# A nanobody interface on a YciI family protein

A valine on one of the target's helices lay among several aromatic side chains of the starting nanobody (VHH). The target was a YciI family protein from Cupriavidus, possibly a single domain of it. All structures and changes in binding described here came from computation, and none was measured.

Target sequence: MLCIVFCCDREGSTELRKELQAVHRSYLSDWTDRICFSGPQQDQLGNAFVGSVFILNVVDYQQAVDFIQNEPYNAAGVFASVTIRRLSKGRFNPDLFDTVK

Starting nanobody: QVQLQESGGGLVQAGGSLRLSCAASGNISSFYALGWYRQAPGKEREFVAGIYGRSYADYADSVKGRFTISRDNAKNTVYLQMNSLKPEDTAVYYCAVSKRFVYRRADVYDYWGQGTQVTVSS

Structure prediction before any mutation:
Amino acid sequence: MLCIVFCCDREGSTELRKELQAVHRSYLSDWTDRICFSGPQQDQLGNAFVGSVFILNVVDYQQAVDFIQNEPYNAAGVFASVTIRRLSKGRFNPDLFDTVK
Amino acid sequence: QVQLQESGGGLVQAGGSLRLSCAASGNISSFYALGWYRQAPGKEREFVAGIYGRSYADYADSVKGRFTISRDNAKNTVYLQMNSLKPEDTAVYYCAVSKRFVYRRADVYDYWGQGTQVTVSS
């Protein structure tokens, strides 16, 4: 099943996010076979990171909960809010990803 | 329940080396975080080193370049290789494991060993 995990940073978390980036990337590499897409969220001008988003292909909703519970940014309190929603398949155009400027 | 047993502590001269071992009664591959902490008399327990997930190793600045954490999942054992020991490294060293990611916070680890004394003389 597809799940979105939508995370918004707590105010004042920029330095903690930077400190945890390497262990966060290591955590995601342990989940490589179940992450359809992930990326940091930015402000409108692209000047600062303000969150994270993950789209997972998981066996059930609980596996998405398990993912975010051990995710280093979340576990250390970088996120002020975490929202998990189940998705159905819709439109997916991966060729557009490579054209992002 | 998991039991942890440290060994390899002792008295060593400054500049010497020790290797600590932490034997677990259970399967350490089921734990996300494996760590070493230390406590000197009159001080709070402090982070020394940790392994998170498969292979990410984290070190306190005071030990980086001198200490190496490792694990052997087949032997259910965590190791701490301590080189270039200083009198400031004198403490009781504790092994800890957690099923969750724990970033340098001793108060949230699930299981602790009993500790092994390391004494570094000048």

Residues were numbered sequentially along each chain, without an antibody numbering scheme. In the starting model, binder Y32 in CDR1 rested against target Y27. In CDR2, Y52 touched the valine, V23, while Y56 covered target A22, V23 and S26, and R54 formed a salt bridge with target D30. In CDR3, F101 contacted target V23, P72, A75 and N70, and Y103 reached target E19 and L20. A script chose the mutations, applying them at each step to the best design so far.

## The aromatic contacts and D30

Binding to the target under Y32E was predicted to be impaired. The tyrosine had lain against target Y27, and the glutamate variant could not be placed reliably. A charged carboxylate was probably a poor partner for that ring, particularly with the acidic target D30 nearby.

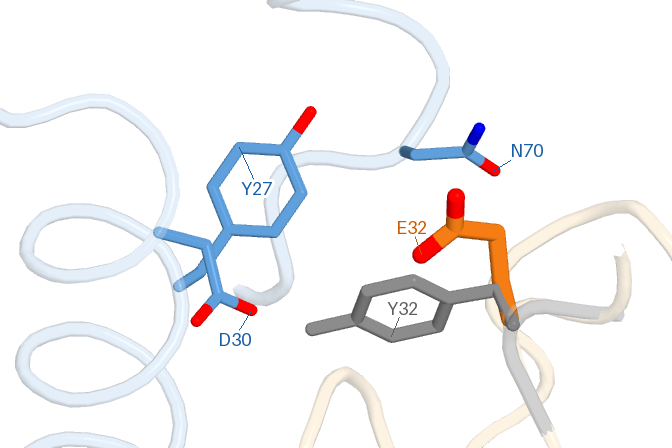
Y32E overlaid on the earlier pose near Y27, D30 and N70, with the old side chain gray, the new one orange and target residues blue. In every panel, a dashed line is a polar contact in that particular model; the text follows the consensus of the predictions, so the two can differ.

For F101P, the calculation gave weaker binding. The phenylalanine had contacted target V23, P72 and A75 and made a backbone hydrogen bond to N70. Proline has a shorter reach, lacks an amide hydrogen and constrains the loop, any of which might explain why no dependable complex emerged.

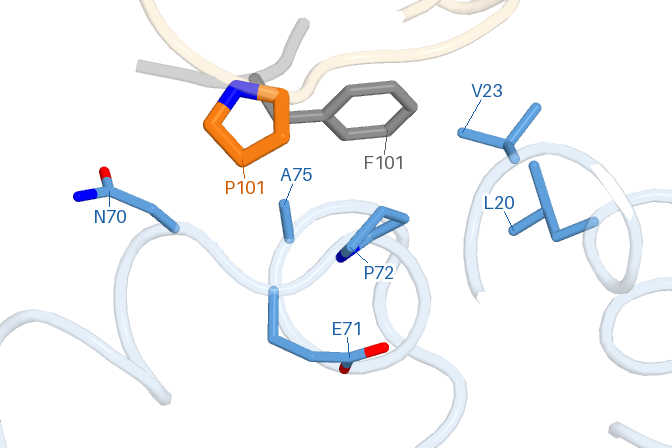
F101P with target L20, V23, N70, E71, P72 and A75.

Against the best design so far, the R54N, V102T and Y103P variant lost on predicted affinity. It removed both the arginine that paired with target D30 and the tyrosine that hydrogen-bonded to E19 and touched L20; binder V102 had made no consistent contact. The new arrangement was uncertain, and no single mutation could be blamed.

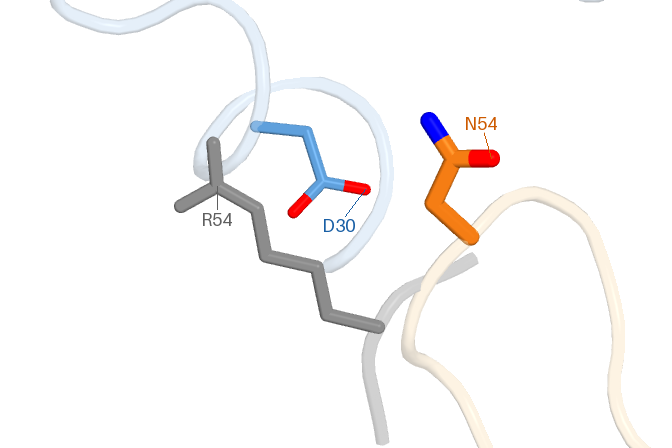
R54N beside target D30.

Within the binder, Y56I decreased the computed affinity. The tyrosine had spread across target A22, V23 and S26, whereas the isoleucine variant found no clear placement. A branched side chain may have covered these small helical residues less well than a flat ring.

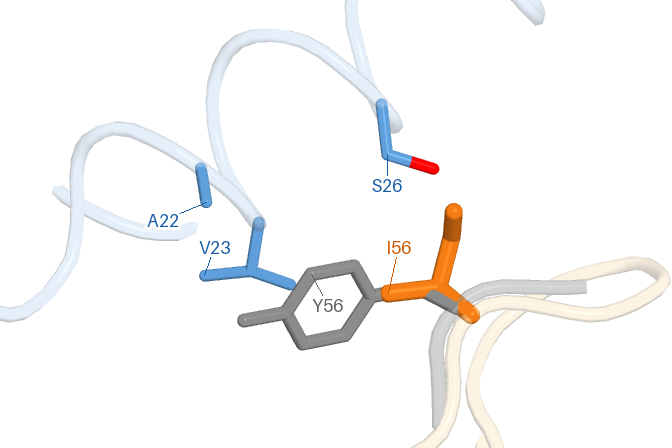
Y56I superimposed on the earlier pose at target A22, V23 and S26.

Y52E, Y56K and Y103H together gave a worse binder in the model. Charged residues replaced both CDR2 tyrosines on target V23, and a smaller ring replaced the tyrosine at E19 and L20. No trustworthy pose resulted, plausibly because a largely nonpolar surface offered little compensation for burying charges. The starting nanobody remained the best design so far.

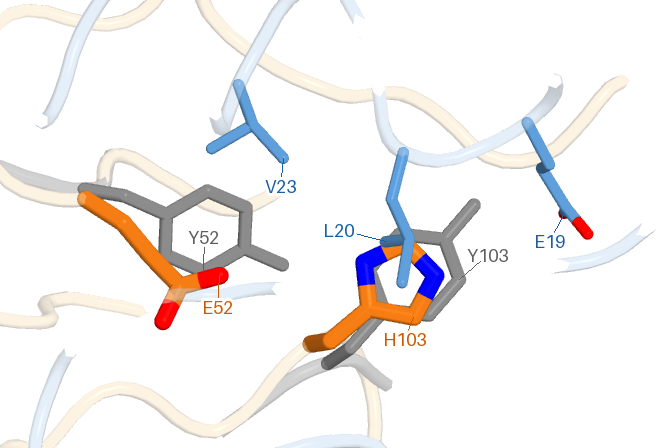
Y103H and Y52E overlaid on the earlier pose near target E19, L20 and V23.

## Around N70 and D30

Predicted binding under F101M was greatly improved. Methionine kept the backbone hydrogen bond to target N70 and the contacts with P72 and A75, gave up V23, and added packing against Y27 and N70. Elsewhere, binder Y32 gained a contact with N70 and Y103 with V23. The flexible, unbranched side chain may have fitted between the helices more easily than a rigid ring, letting its neighbours settle. F101M was carried forward.

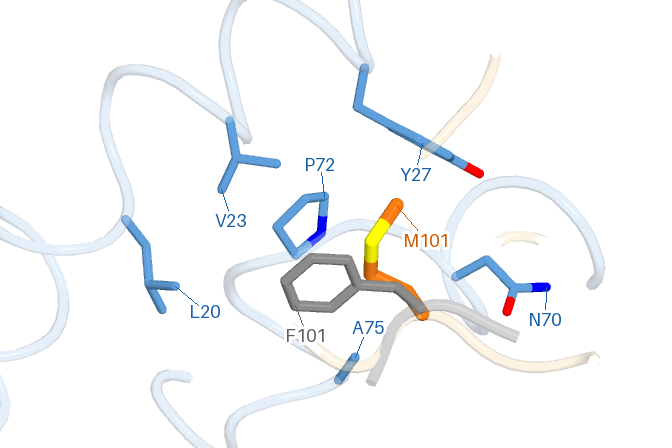
F101M among target L20, V23, Y27, N70, P72 and A75.

The next step, R54S, was computed to bind much more weakly. In the F101M design, the arginine had lain against target D30 and formed hydrogen bonds with it involving each partner's backbone, despite the like charge of target R34 nearby. Serine still hydrogen-bonded to D30 but lost the packing. Binder M101 also lost Y27, while Y103 regained E19. Hydrogen bonding alone apparently could not replace the long side chain.

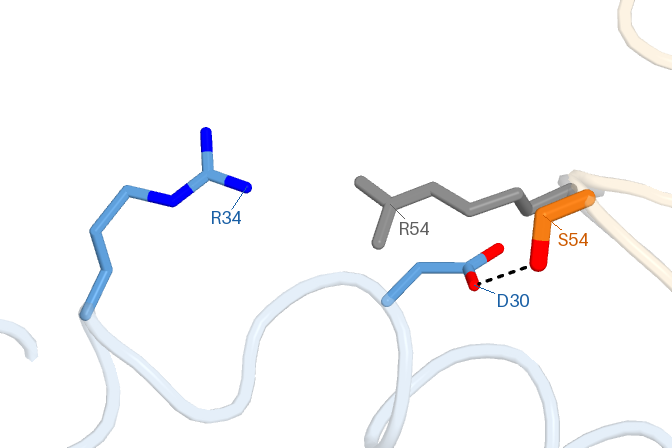
R54S with target D30 and R34.

## The helix bearing L20, V23 and Y27

Compared with the best design so far, the Y52R variant lost heavily on predicted affinity. The tyrosine had rested on target V23, and with arginine the binding mode became indeterminate. Valine offers no polar partner for a guanidinium group, which probably made the exchange costly.

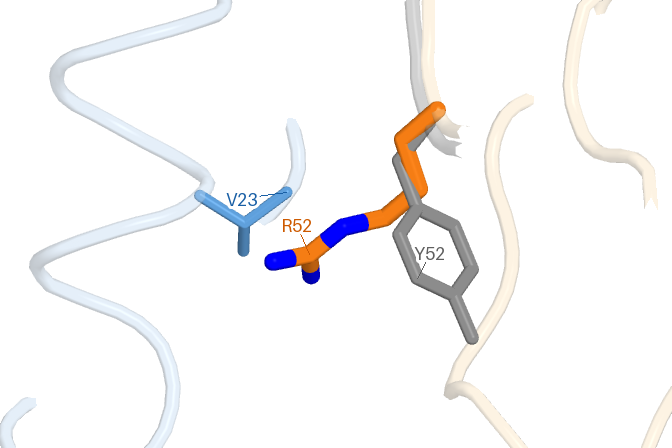
Y52R superimposed on the earlier pose beside target V23.

The Y103R change sharply decreased the modelled affinity. By this stage the tyrosine sat against target L20 and V23, both hydrophobic. Arginine might in principle have paired with the neighbouring E19, but no reliable complex supported this. The position seemed to depend more on covering nonpolar surface.

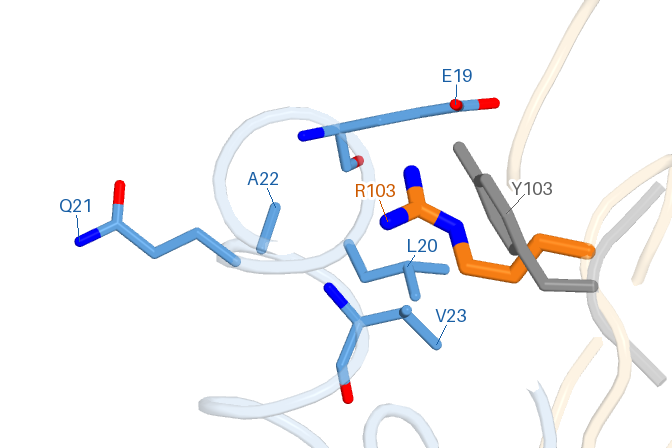
Y103R overlaid on the earlier pose along target E19 to V23.

Y52L with Y103R yielded a far worse predicted binder. Both tyrosines had touched target V23, with Y103 also on L20, and the variant could not be positioned with confidence. Because Y103R alone had already caused a large loss, this step said little about leucine at position 52.

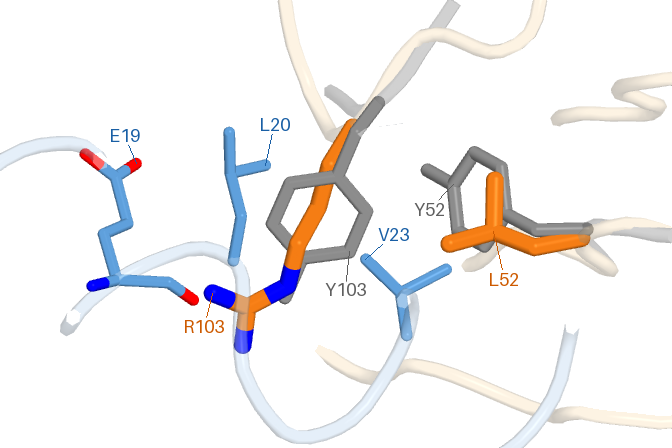
Y103R and Y52L laid over the earlier pose at target E19, L20 and V23.

Under Y32K, G53D and Y103N, computed binding was severely impaired. Lysine replaced the ring against target Y27 and N70, aspartate replaced a glycine that just grazed D30, and asparagine replaced the ring on L20 and V23. The pose was unresolved. Lost packing and repulsion between the aspartates were both plausible but could not be separated.

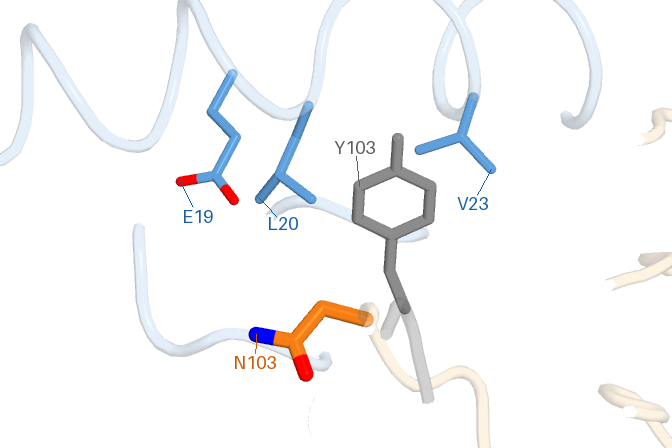
Y103N overlaid on the earlier pose near target E19, L20 and V23.

The prediction for Y52V with M101L was much weaker binding. Valine shortened the side chain facing target V23, and leucine introduced a branch where methionine had met Y27, N70, P72 and A75. No credible arrangement was found. Both replacements were hydrophobic, suggesting that shape or reach mattered at one or both positions.

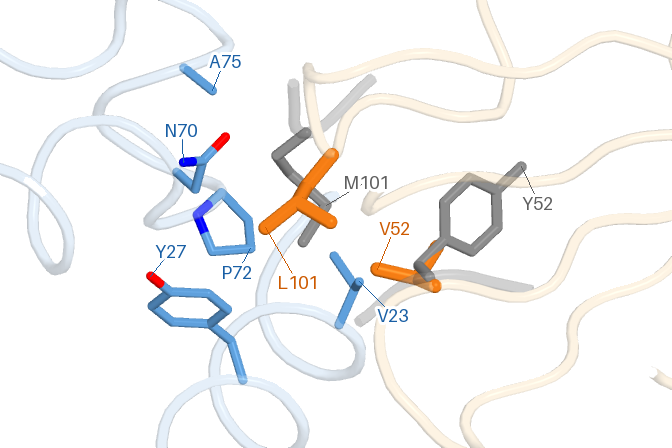
M101L and Y52V superimposed on the earlier pose with target V23, Y27, N70, P72 and A75.

The Y32G, Y56M and Y103V variant fell far behind the best design so far in expected affinity. It removed the rings facing target Y27 and N70, the A22 to S26 stretch, and L20 and V23. The model gave no firm placement, perhaps because so much contact surface disappeared at once.

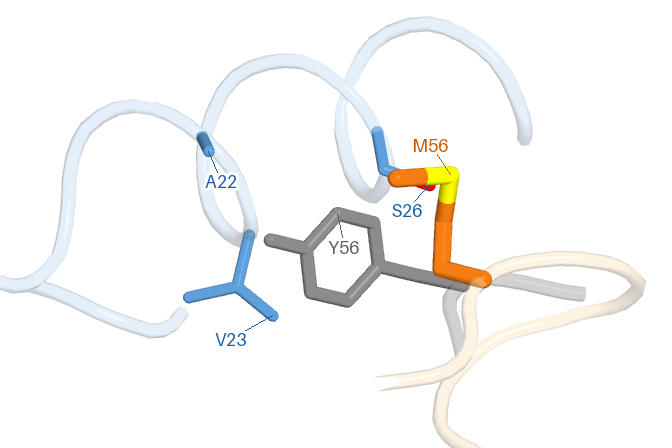
Y56M laid over the earlier pose at target A22, V23 and S26.

## Y27, N70 and their neighbours

Together, Y32F, G53R and R54G greatly decreased the predicted affinity. Phenylalanine retained a ring at the position facing target Y27 and N70, but the arginine that had engaged D30 moved one place along CDR2. The resulting geometry was uncertain. Losing R54 was a reasonable suspect given R54S, although the other mutations were not tested alone. The F101M design was retained.

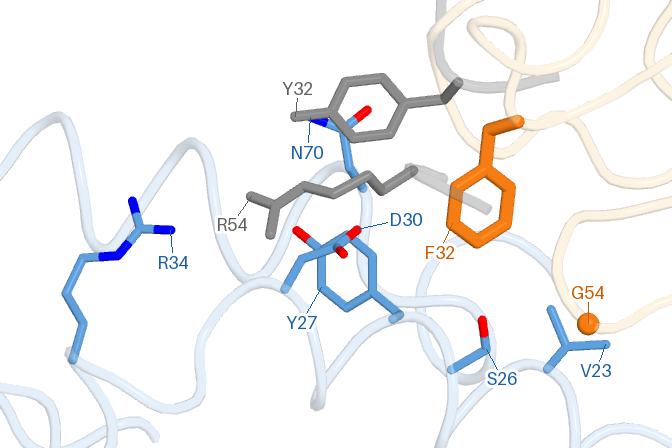
Y32F and R54G with target V23, S26, Y27, D30, R34 and N70.

Y32L with Y52F produced a better binder by calculation. Leucine kept the contact with target N70 but lost Y27, and phenylalanine only brushed V23, against which the tyrosine had packed. Meanwhile, binder R105 in CDR3 gained a hydrogen bond to the backbone of target A75 and a contact with A76. A small repositioning of the nanobody may therefore have outweighed the local losses. Neither mutation could be credited individually, and both were carried forward.

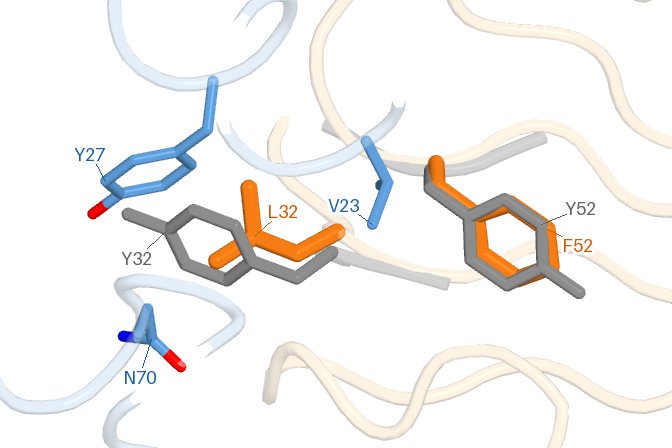
Y32L and Y52F near target V23, Y27 and N70.

## The A22, V23 and S26 patch

Modelled binding under Y56F, V108A and D110Q was strongly impaired. Of the replaced residues, only Y56 had made steady contact, across target A22, V23 and S26; V108 and D110 lay in CDR3 without a regular partner. The variant had no well-defined pose, leaving the cause unclear.

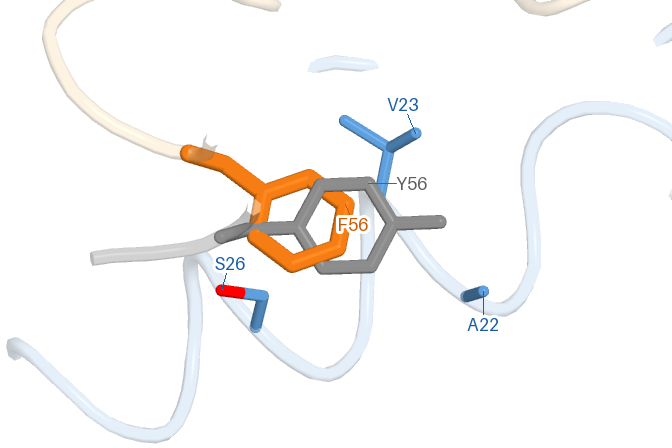
Y56F, from the variant with V108A and D110Q, at target A22, V23 and S26.

For Y56F alone, the calculation gave far weaker binding. Only a hydroxyl was removed from the ring on target A22, V23 and S26, yet the complex could no longer be modelled reliably. The tyrosine had shown no hydrogen bond to the target, so the contacts did not explain the loss.

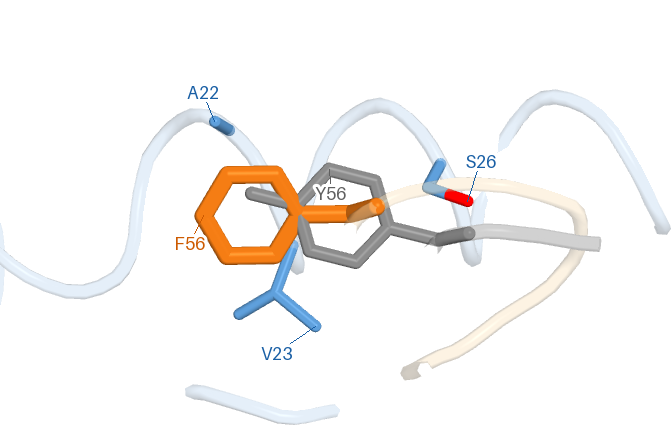
The single mutation Y56F beside target A22, V23 and S26.

Against the best design so far, the G53M, Y56F and R100Y variant lost substantially on predicted affinity. Binder G53 and R100 had only skimmed target D30 and N70, respectively, and the variant's placement was doubtful. Methionine may have crowded D30, but Y56F alone had been enough for a large loss. The design carrying L32, F52 and M101 stayed in place.

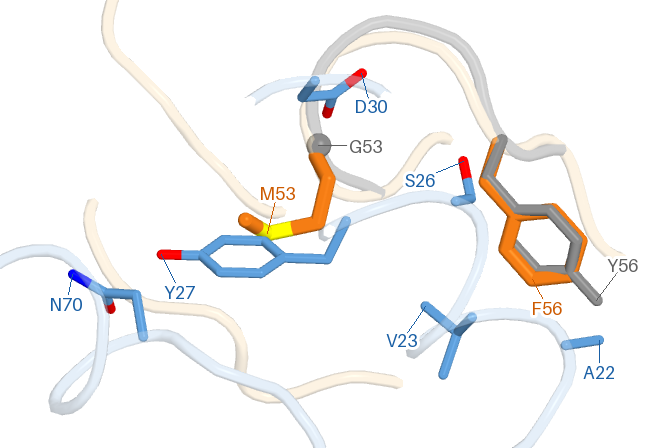
Y56F and G53M overlaid on the earlier pose with target A22, V23, S26, Y27, D30 and N70.

Combining A33S, Y56F and V108A increased the computed affinity. F56 covered target A22, V23 and S26 as the tyrosine had, while M101 lost its contact with Y27. Positions 33 in CDR1 and 108 in CDR3 made no steady target contact before or after, so the contacts did not account for the gain. Since Y56F alone had been unfavorable, A33S, V108A or both presumably acted indirectly, perhaps through loop conformation. All three mutations were kept.

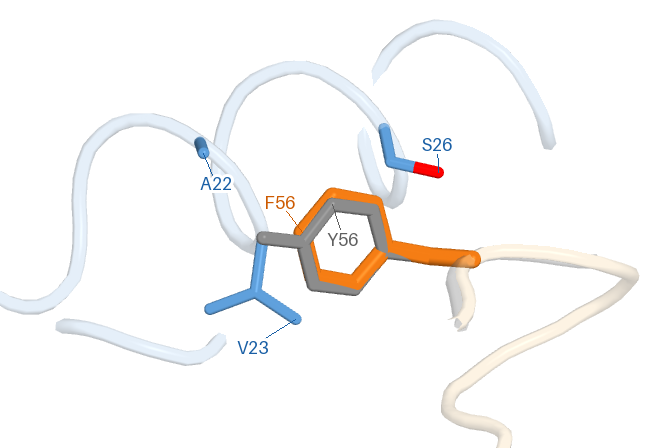
Y56F, from the variant with A33S and V108A, at target A22, V23 and S26.

## The interface as a whole

The best design overall carried Y32L, A33S, Y52F, Y56F, F101M and V108A. It was predicted to bind far better than the starting nanobody, and its interface was modelled with confidence.

Final nanobody: QVQLQESGGGLVQAGGSLRLSCAASGNISSFLSLGWYRQAPGKEREFVAGIFGRSFADYADSVKGRFTISRDNAKNTVYLQMNSLKPEDTAVYYCAVSKRMVYRRADAYDYWGQGTQVTVSS

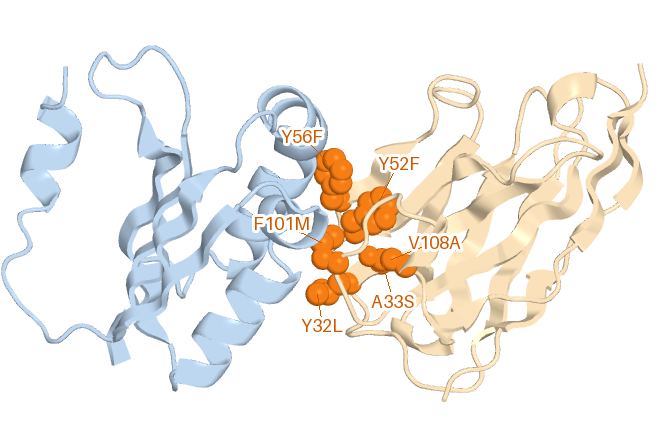
The final complex, with the target pale blue, the binder pale orange and side chains that differ from the start as orange spheres.

The predictions favored largely nonpolar coverage of the target's helices, with polar contacts at the edges. Binder position 101 did best with flexible methionine against target N70 and P72, keeping its backbone hydrogen bond to N70. Position 103 favored tyrosine over L20 and V23. Position 56 favored an aromatic ring across A22, V23 and S26, with phenylalanine succeeding only alongside A33S and V108A. Leucine at 32, against N70, and phenylalanine at 52, near V23, were favored as a pair. At the edges, the long R54 side chain engaged target D30, and R105 reached A75 and A76.

The predictions argued against charged residues at binder positions 32, 52 and 103, proline at 101, isoleucine at 56 and shortening R54. Replacing G53 was never favorable, although it was tried only in combinations. Even conservative mutations were best judged in their full sequence context, including residues that did not touch the target.